# Swapping side chains on a nanobody against a HigA antidote

The target is the addiction module HigA family antidote from Novispirillum itersonii.

Target sequence: MTDAIDLPPPAPEHPGTVLRMEYLDPMGLSGNALAMALRVPPPRISELLRGRRGVTADTALRLGRYFGTGPELWMALQAAYDLHQVAPAVKAGITAEVPSAFGDDKATRKAHAKAIRRRLAAFTDAL

Starting nanobody, numbered sequentially along the chain: QVQLQESGGGLVQAGGSLRLSCVASGRTFSLGTVVWFRQAPGKERKFVAAILRKYIVYAESVKGRFTISRDNAKNTVHLQMNSLKPEDTAVYYCHSLSPKEKKFYWGKGTQVTVSS

Backbone model:
């Protein structure tokens, strides 16, 4: 992804893969050395690197301080991965069953407002 | 010796656009992961966006308005900032890993001021 932004973004990689490829490998830093530097048990880092453990806020804070990135990078990578792992059918089902409160288009908002006005006492049916 | 330099800041009215650049100086070949941070006066430095080898990450507050990109030929990373708001006012910093030197670098920052 050099200087074009019109390419589709790749599927999110597990944060552990990003940690290994973008930081550990270029630095020649082992997972054990990182665990020692972060003051965490080695399995926390080894499982993260293998994709068996996600980045928690505690781990993100430690990584963010050690690498100078802030915790937000690591939490954002984890969030993107987690959302991607949700099957498209599950996402579609949620969109179908959960209405947008106020984000629908003008026609949808107008219809919703009109329906509410006609059913002044009907709030017990849906709300 | 790798140095990072930001440019492209300035004063702009709300709704306007600015394009920031982060350039690695010298004959360094490639930036690694580049992270943009911003810091408003009296506040903590906050993550804005990052570009990795295969991945782009944005803070929620800037998604859809900011676009990060890389120009390997010029060894430069850009942050295109559209639909700017007064709350985007800050000094913007870039941060990167130099793979060959195994060191992290910060730029000196560039001021972005968005007036209402």
């Amino acid at each position: 992804m050099t200087d074009a932004i019109d390419l589709p973004p790749p599927a999110p990689e597990h944060p552990g893969t990003v940690l290994r490829m973008e930081y550990l490998d270029p630095m020649g830093l082992s997972g054990n050395a990182l665990a020692m530097a972060l003051r965490v048990p080695p399995p926390r880092i080894s499982e993260l690197l293998r994709g068996r453990r996600g980045v928690t806020a505690d781990t993100a804070l430690r990584l963010g301080r050690y690498f100078g990135t802030g915790p937000e990078l690591w939490m954002a990578l984890q969030a993107a991965y987690d959302l991607h792992q949700v099957a498209p059918a599950v996402k579609a089902g949620i969109t179908a069953e959960v209405p947008s409160a106020f984000g629908d288009d003008k026609a949808t908002r107008k219809a919703h407002a009109k329906a509410i006005r006609r059913r002044l006492a009907a709030f017990t049916d849906a709300l | 010796q790798v140095q990072l330099q930001e440019s492209g800041g300035g004063l702009v009215q709300a709704g306007g656009s600015l394009r920031l650049s982060c350039v690695a100086s010298g004959r360094t070949f490639s930036l690694g992961t580049v992270v943009w941070f911003r810091q408003a006066p009296g506040k903590e430095r906050k993550f804005v966006a990052a570009i990795l080898r295969k991945y782009i990450v944005y803070a929620e507050s800037v998604k859809g308005r900011f676009t990060i990109s890389r120009d390997n030929a010029k060894n430069t990373v850009h942050l295109q900032m559209n639909s700017l708001k007064p709350e985007d006012t800050a000094v913007y910093y870039c941060h990167s890993l130099s793979p060959k030197e195994k060191k992290f670098y910060w730029g000196k920052g560039t001021q972005v001021t968005v007036s209402s």

All structures and binding effects described here come from computation, not from measurement.

## Design 1: F104R

The nanobody's Phe104, in CDR3, rests against the target's Phe67. With arginine in its place, predicted binding is reduced. Arg104 hydrogen-bonds to the backbone of target Tyr66 but gives up the Phe67 packing, which suggests the bond cannot make up for the lost ring. The starting design remains the incumbent.

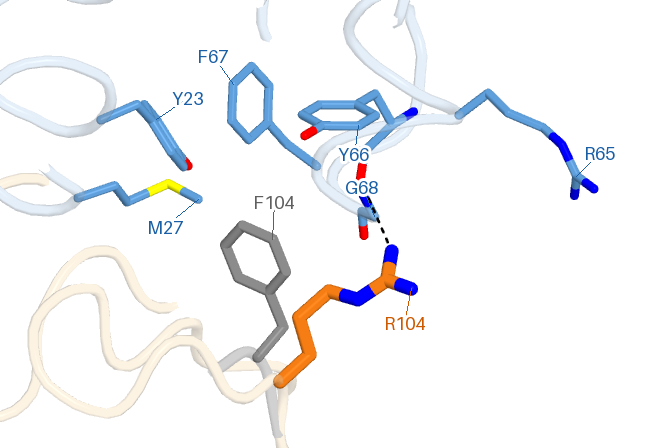
F104R near target Tyr66 and Phe67, with the old side chain in gray, the new one in orange and target residues in blue. The close-ups each come from a single predicted structure, whose polar contacts are dashed; the text follows the consensus of the predictions, so the two can differ.

## Design 2: F104H

The same Phe104, packed against target Phe67, now becomes histidine. Predicted binding is improved, and this design becomes the incumbent. His104 keeps the packing and also hydrogen-bonds to the target's Tyr66 backbone, so a ring with polar nitrogens probably suits both neighbors. Elsewhere, binder Arg53 gains packing against target Glu22, and binder Lys102 bonds to the target's Met27 backbone.

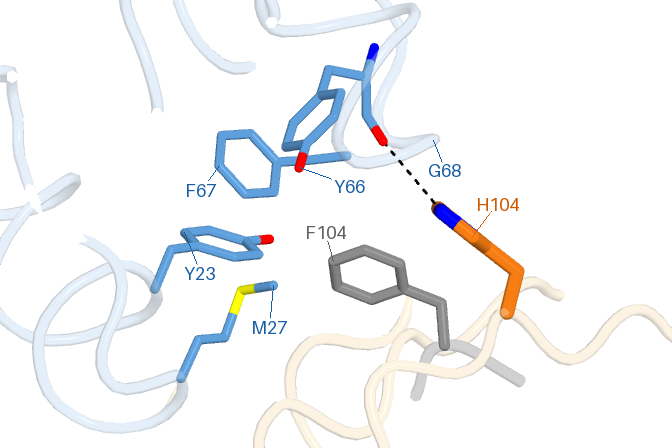
F104H beside target Tyr66 and Phe67.

## Design 3: I51H

Ile51, in CDR2, has no lasting contact with the target. Swapping it for histidine reduces predicted binding. His51 makes no steady contact either, but binder Leu97 loses its packing against target Phe67. The effect may be indirect, with a polar ring unsettling the nanobody's own packing.

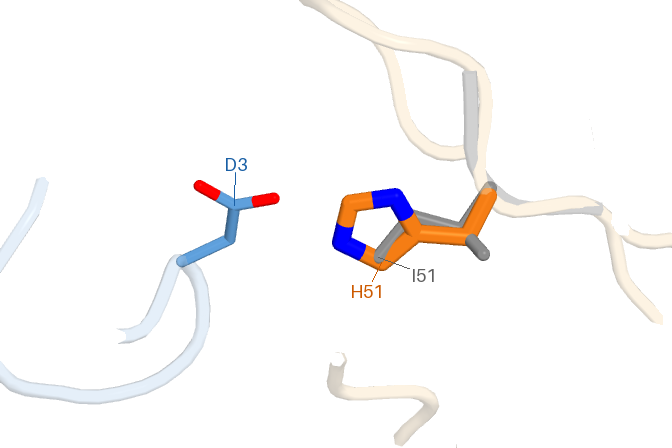
I51H and target Asp3, with the old binder overlaid on the new pose.

## Design 4: K100R

Arginine replaces Lys100, a CDR3 residue without a steady partner on the target. Predicted binding is essentially unchanged, so the incumbent stays. Arg100 keeps the positive charge and likewise finds no partner, which probably explains the indifference.

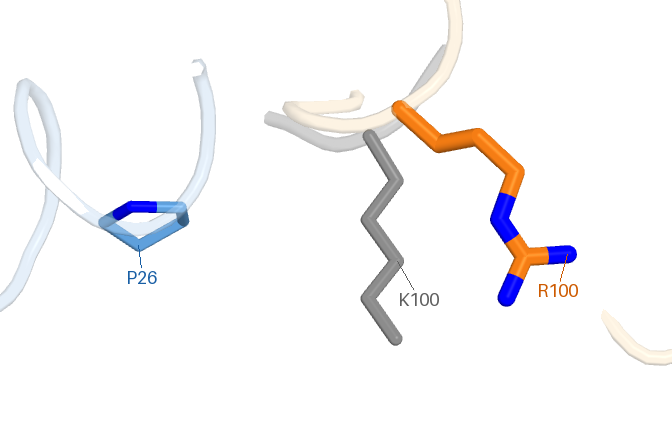
K100R with target Pro26.

## Design 5: L52K/Y55E/L97Y

In CDR2, Leu52 touches target Glu22, while Tyr55 hydrogen-bonds to target Glu13 and lies against it and Val18. In CDR3, Leu97 meets target Tyr23 and Phe67. Predicted binding is sharply reduced, and no reliable pose emerges. Putting glutamate near the target's Glu13 could cause repulsion, but the swaps cannot be judged separately.

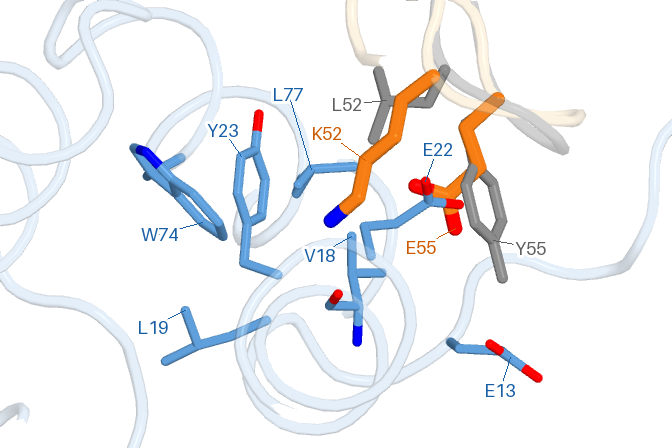
Y55E and L52K overlaid on the earlier pose, near target Glu13, Val18 and Glu22.

## Design 6: L52P/R53Y/L97V

The same two leucines change along with CDR2's Arg53, which forms a salt bridge with target Glu22 and bonds to the Met21 backbone. Predicted binding is greatly reduced. The nanobody cannot be placed with confidence, so its new contacts are unknown. Tyrosine lacks the charge for a salt bridge, and proline may distort the loop.

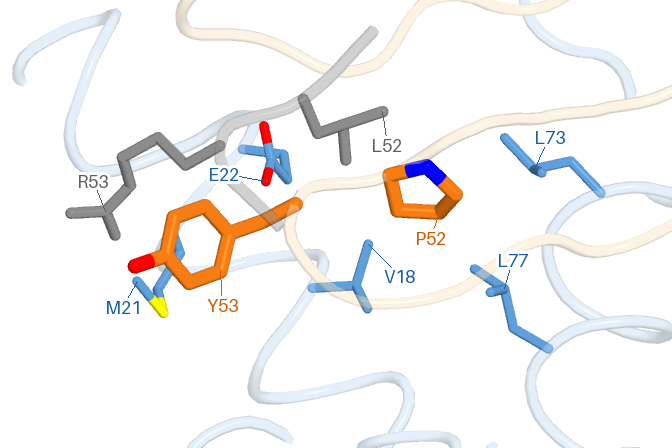
R53Y and L52P with target Met21, Glu22 and Leu73.

## Design 7: L52M/H95R/K102Q

Binder Leu52 leans on target Glu22, while His95 and Lys102 in CDR3 bond to the backbones of target Gly68 and Met27, respectively. Together, these swaps reduce predicted binding. The replacements keep those contacts, and Met52 adds target Leu73. The cost may lie elsewhere: binder Tyr55 and His104 lose their hydrogen bonds, and binder Val35 leaves target Thr69.

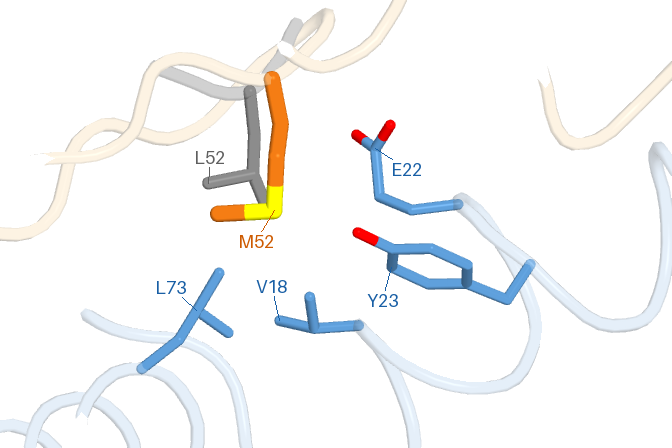
L52M among target Glu22, Tyr23 and Leu73.

## Design 8: T33I/Y55A/P99T

Thr33 in CDR1 hydrogen-bonds to target Tyr23, binder Tyr55 engages target Glu13 and Val18, and Pro99 in CDR3 touches target Pro26. Here predicted binding is reduced. Ile33 packs against target Glu22 and Tyr23 without the bond, Thr99 still meets Pro26, and Ala55 has no steady contact. Losing the tyrosine is a plausible cause, though it is not isolated.

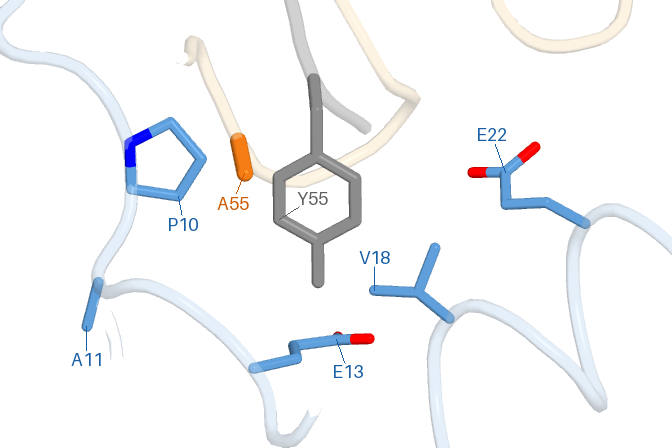
Y55A near target Glu13 and Val18.

## Design 9: P99M

Binder Pro99, whose partner is target Pro26, becomes methionine. The swap improves predicted binding and is carried forward. Met99 reaches across target Tyr23, Pro26 and Met27, a largely nonpolar patch that a long, flexible side chain probably covers better. Binder Lys54 and Tyr55 also gain contacts with target Glu22, while binder Arg53 loses its packing there.

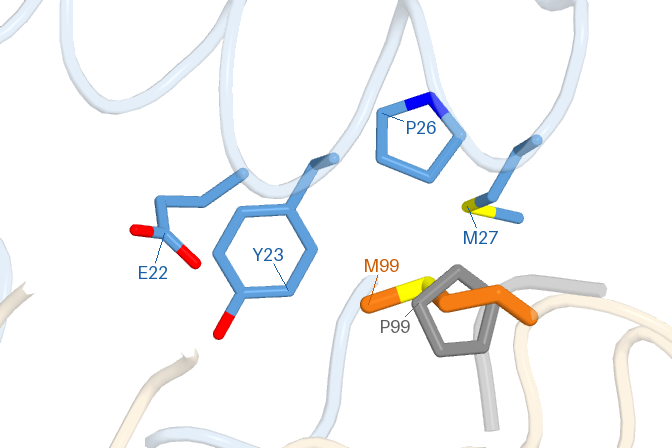
P99M with target Tyr23, Pro26 and Met27.

## Design 10: R53H/Y55F/V57I

In CDR2, Arg53 bonds to target Met21 and Glu22, Tyr55 bonds to target Glu13, and Val57 touches target Leu77. Predicted binding is strongly reduced. Phe55 and Ile57 preserve the packing, but the Glu13 bond disappears and His53 keeps only a backbone bond to Glu22. The missing polar interactions are the likely cost.

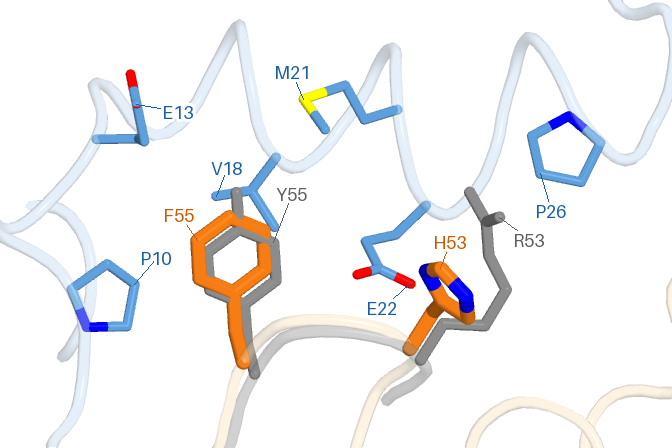
Y55F and R53H near target Glu13, Met21 and Glu22.

## Design 11: T33Y/R53W/K102S

Binder Thr33 sits against target Tyr23, binder Arg53 pairs with target Glu22, and binder Lys102 contacts target Met27. With all three swapped, predicted binding is reduced by a wide margin. There is no trustworthy pose to inspect, but crowding by the large rings or loss of the salt bridge could contribute.

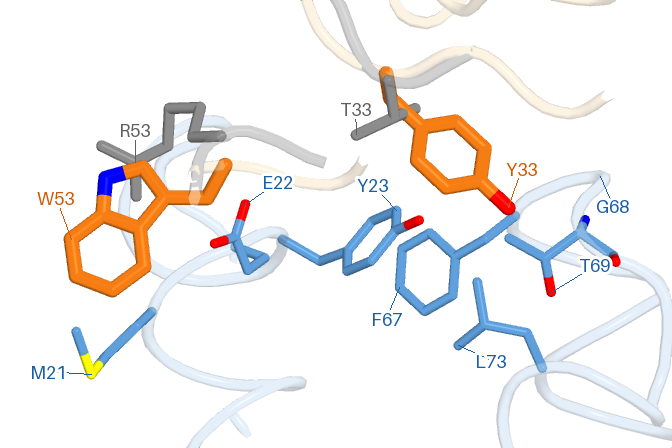
R53W and T33Y overlaid on the earlier pose, near target Met21, Glu22 and Tyr23.

## Design 12: L52I

Binder Leu52, now against target Glu22 and Tyr23, becomes its isomer. Predicted binding is greatly reduced. Ile52 touches target Val18, Glu22 and Leu77, while binder Thr33 leaves Tyr23 and binder Arg53 loses its hydrogen bonds involving backbone atoms. Branching closer to the main chain seems to shift the loop's fit, and new packing nearby does not compensate.

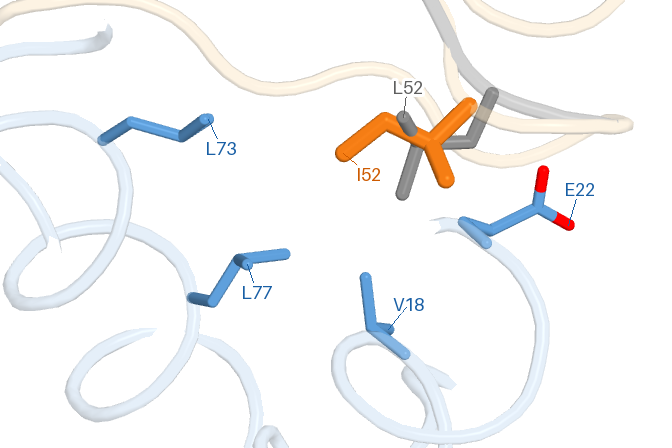
L52I near target Val18, Glu22 and Leu77, with the old binder overlaid on the new pose.

## Design 13: G32L/K54R/K102G

Gly32 in CDR1 has no steady target contact. Lys54 in CDR2 touches target Met21 and bonds through its backbone to Glu22, while binder Lys102 bonds to target Met27. Predicted binding is improved, and all three swaps join the incumbent.

Leu32 finds no lasting partner, Arg54 repeats the lysine's contacts, and Gly102 only grazes Met27, which binder Leu97 now packs against. That packing may help, but the contacts do not clearly explain the gain.

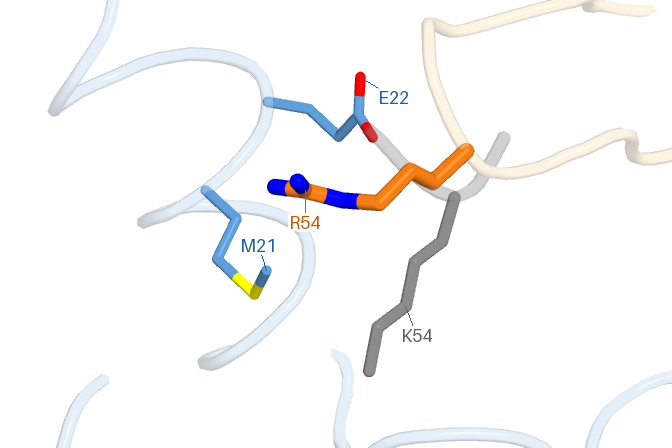
K54R beside target Met21 and Glu22.

## Design 14: R53H/R54K/L97I

The binder's Arg53 and Arg54 both engage target Met21 and Glu22, and its Leu97 spans target Tyr23, Met27 and Phe67. This combination sharply reduces predicted binding. His53 merely packs against Glu22, Lys54 hardly reaches the target, and Ile97 misses Phe67. As in design 10, the lost salt bridge is one suspect among several.

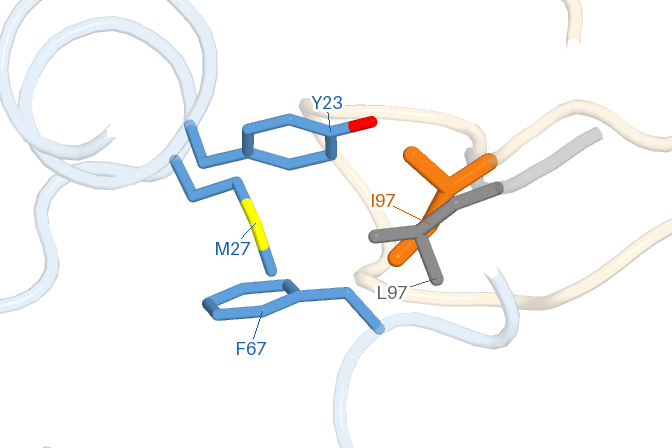
L97I among target Tyr23, Met27 and Phe67.

## Design 15: L32S/V34M/M99L

Leu32 and Val34 in CDR1 lack steady target contacts, while binder Met99 covers target Tyr23, Pro26 and Met27. Predicted binding is reduced. Leu99 covers the same patch and the CDR1 replacements remain unengaged, but binder Leu52 loses touch with target Leu73. An indirect shift is possible, though the cause is unclear.

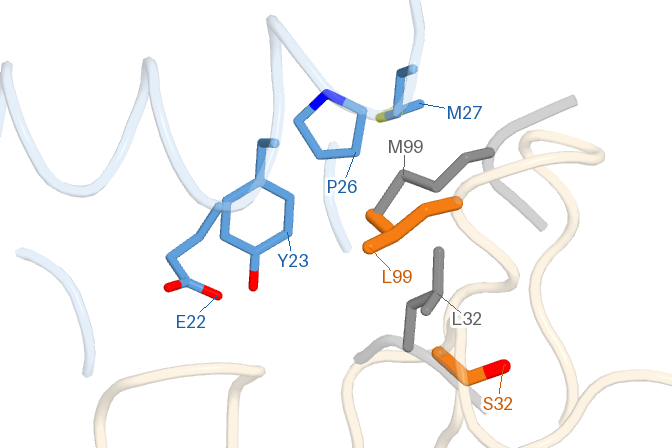
M99L and L32S with target Tyr23, Pro26 and Met27.

## Design 16: T33H

Histidine replaces binder Thr33, which lies against target Tyr23. That leaves predicted binding about the same, and the swap is not kept. His33 retains the packing and hydrogen-bonds to the side chain and backbone of target Glu22. Those bonds may only repay the cost of stripping water from the polar groups.

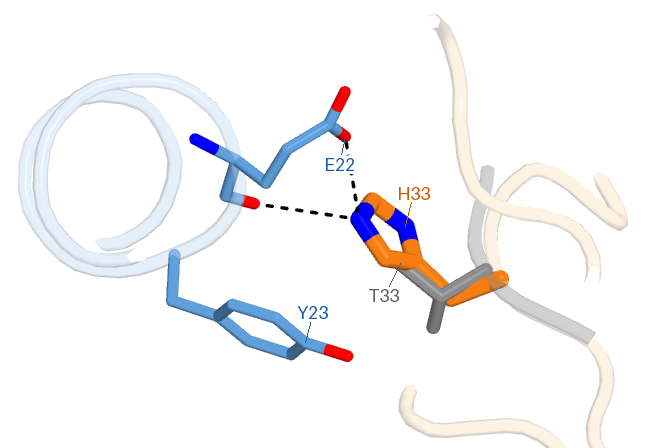
T33H beside target Glu22 and Tyr23.

## Design 17: A50W/Y55H/H104T

Ala50 in CDR2 just brushes target Leu73, binder Tyr55 bonds to target Glu13, and binder His104 engages target Tyr66 and Phe67. Predicted binding is heavily reduced, with no dependable pose. Tryptophan may be too large for the alanine's space, and the other swaps alter established contacts, so no single cause stands out.

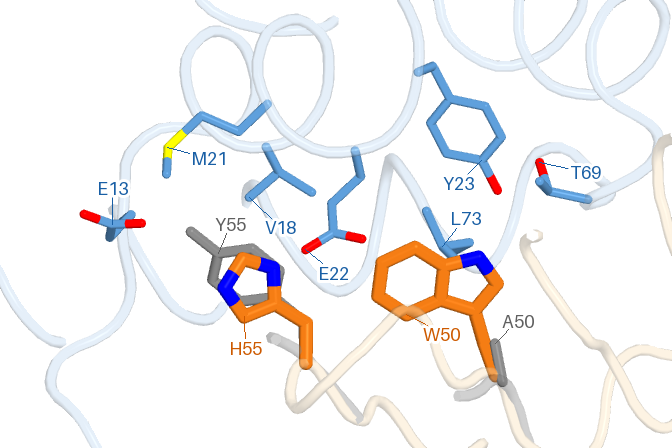
Y55H and A50W overlaid on the earlier pose, near target Glu13, Val18 and Leu73.

## Design 18: L31I/T33H/Y58F

Binder Thr33 touches target Tyr23, while Leu31 in CDR1 and Tyr58 in CDR2 have no steady target partners. Predicted binding is effectively unchanged, and the incumbent stands. Ile31 and Phe58 stay unengaged, and His33 again bonds to target Glu22, apparently for little net benefit.

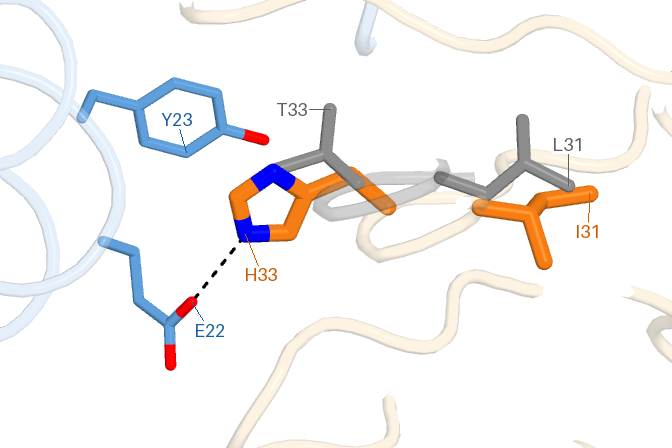
T33H and L31I with target Glu22 and Tyr23.

## The final design

The best overall is design 13, which carries G32L/K54R/P99M/K102G/F104H. Its predicted binding is greatly improved over the start, and its interface is modelled with confidence.

Final sequence: QVQLQESGGGLVQAGGSLRLSCVASGRTFSLLTVVWFRQAPGKERKFVAAILRRYIVYAESVKGRFTISRDNAKNTVHLQMNSLKPEDTAVYYCHSLSMKEGKHYWGKGTQVTVSS

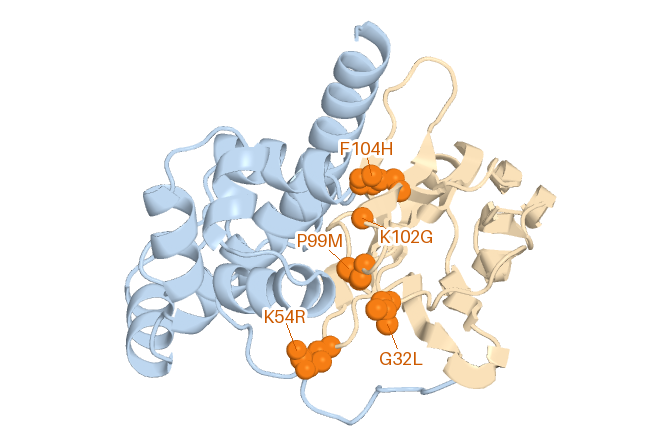
The final complex, with the target in pale blue, the binder in pale orange and the side chains that differ from the start as orange spheres.

## What this target wants from a binder

In CDR3, the predictions favor a polar ring at position 104, where histidine serves both target Phe67 and the Tyr66 backbone. They also favor a flexible, nonpolar methionine at 99, over target Tyr23, Pro26 and Met27. Single swaps support both choices. Binder Leu97 and His95 complete this region, while binder Val35, Phe37 and Phe47, never varied here, cover target Thr69, Glu72 and Leu73.

In CDR2, the predictions favor leucine at 52, a positive arginine at 53 facing target Glu22, and a tyrosine at 55 whose hydroxyl can reach target Glu13. The evidence for the last two comes only from combined swaps.

The predictions argue against isoleucine at 52, histidine at 51, arginine at 104, and combinations that remove CDR2's polar contacts. Extra hydrogen bonds are not enough in themselves, as binder His33 shows. The favored single swaps extend a side chain's contacts while preserving the packing it already has.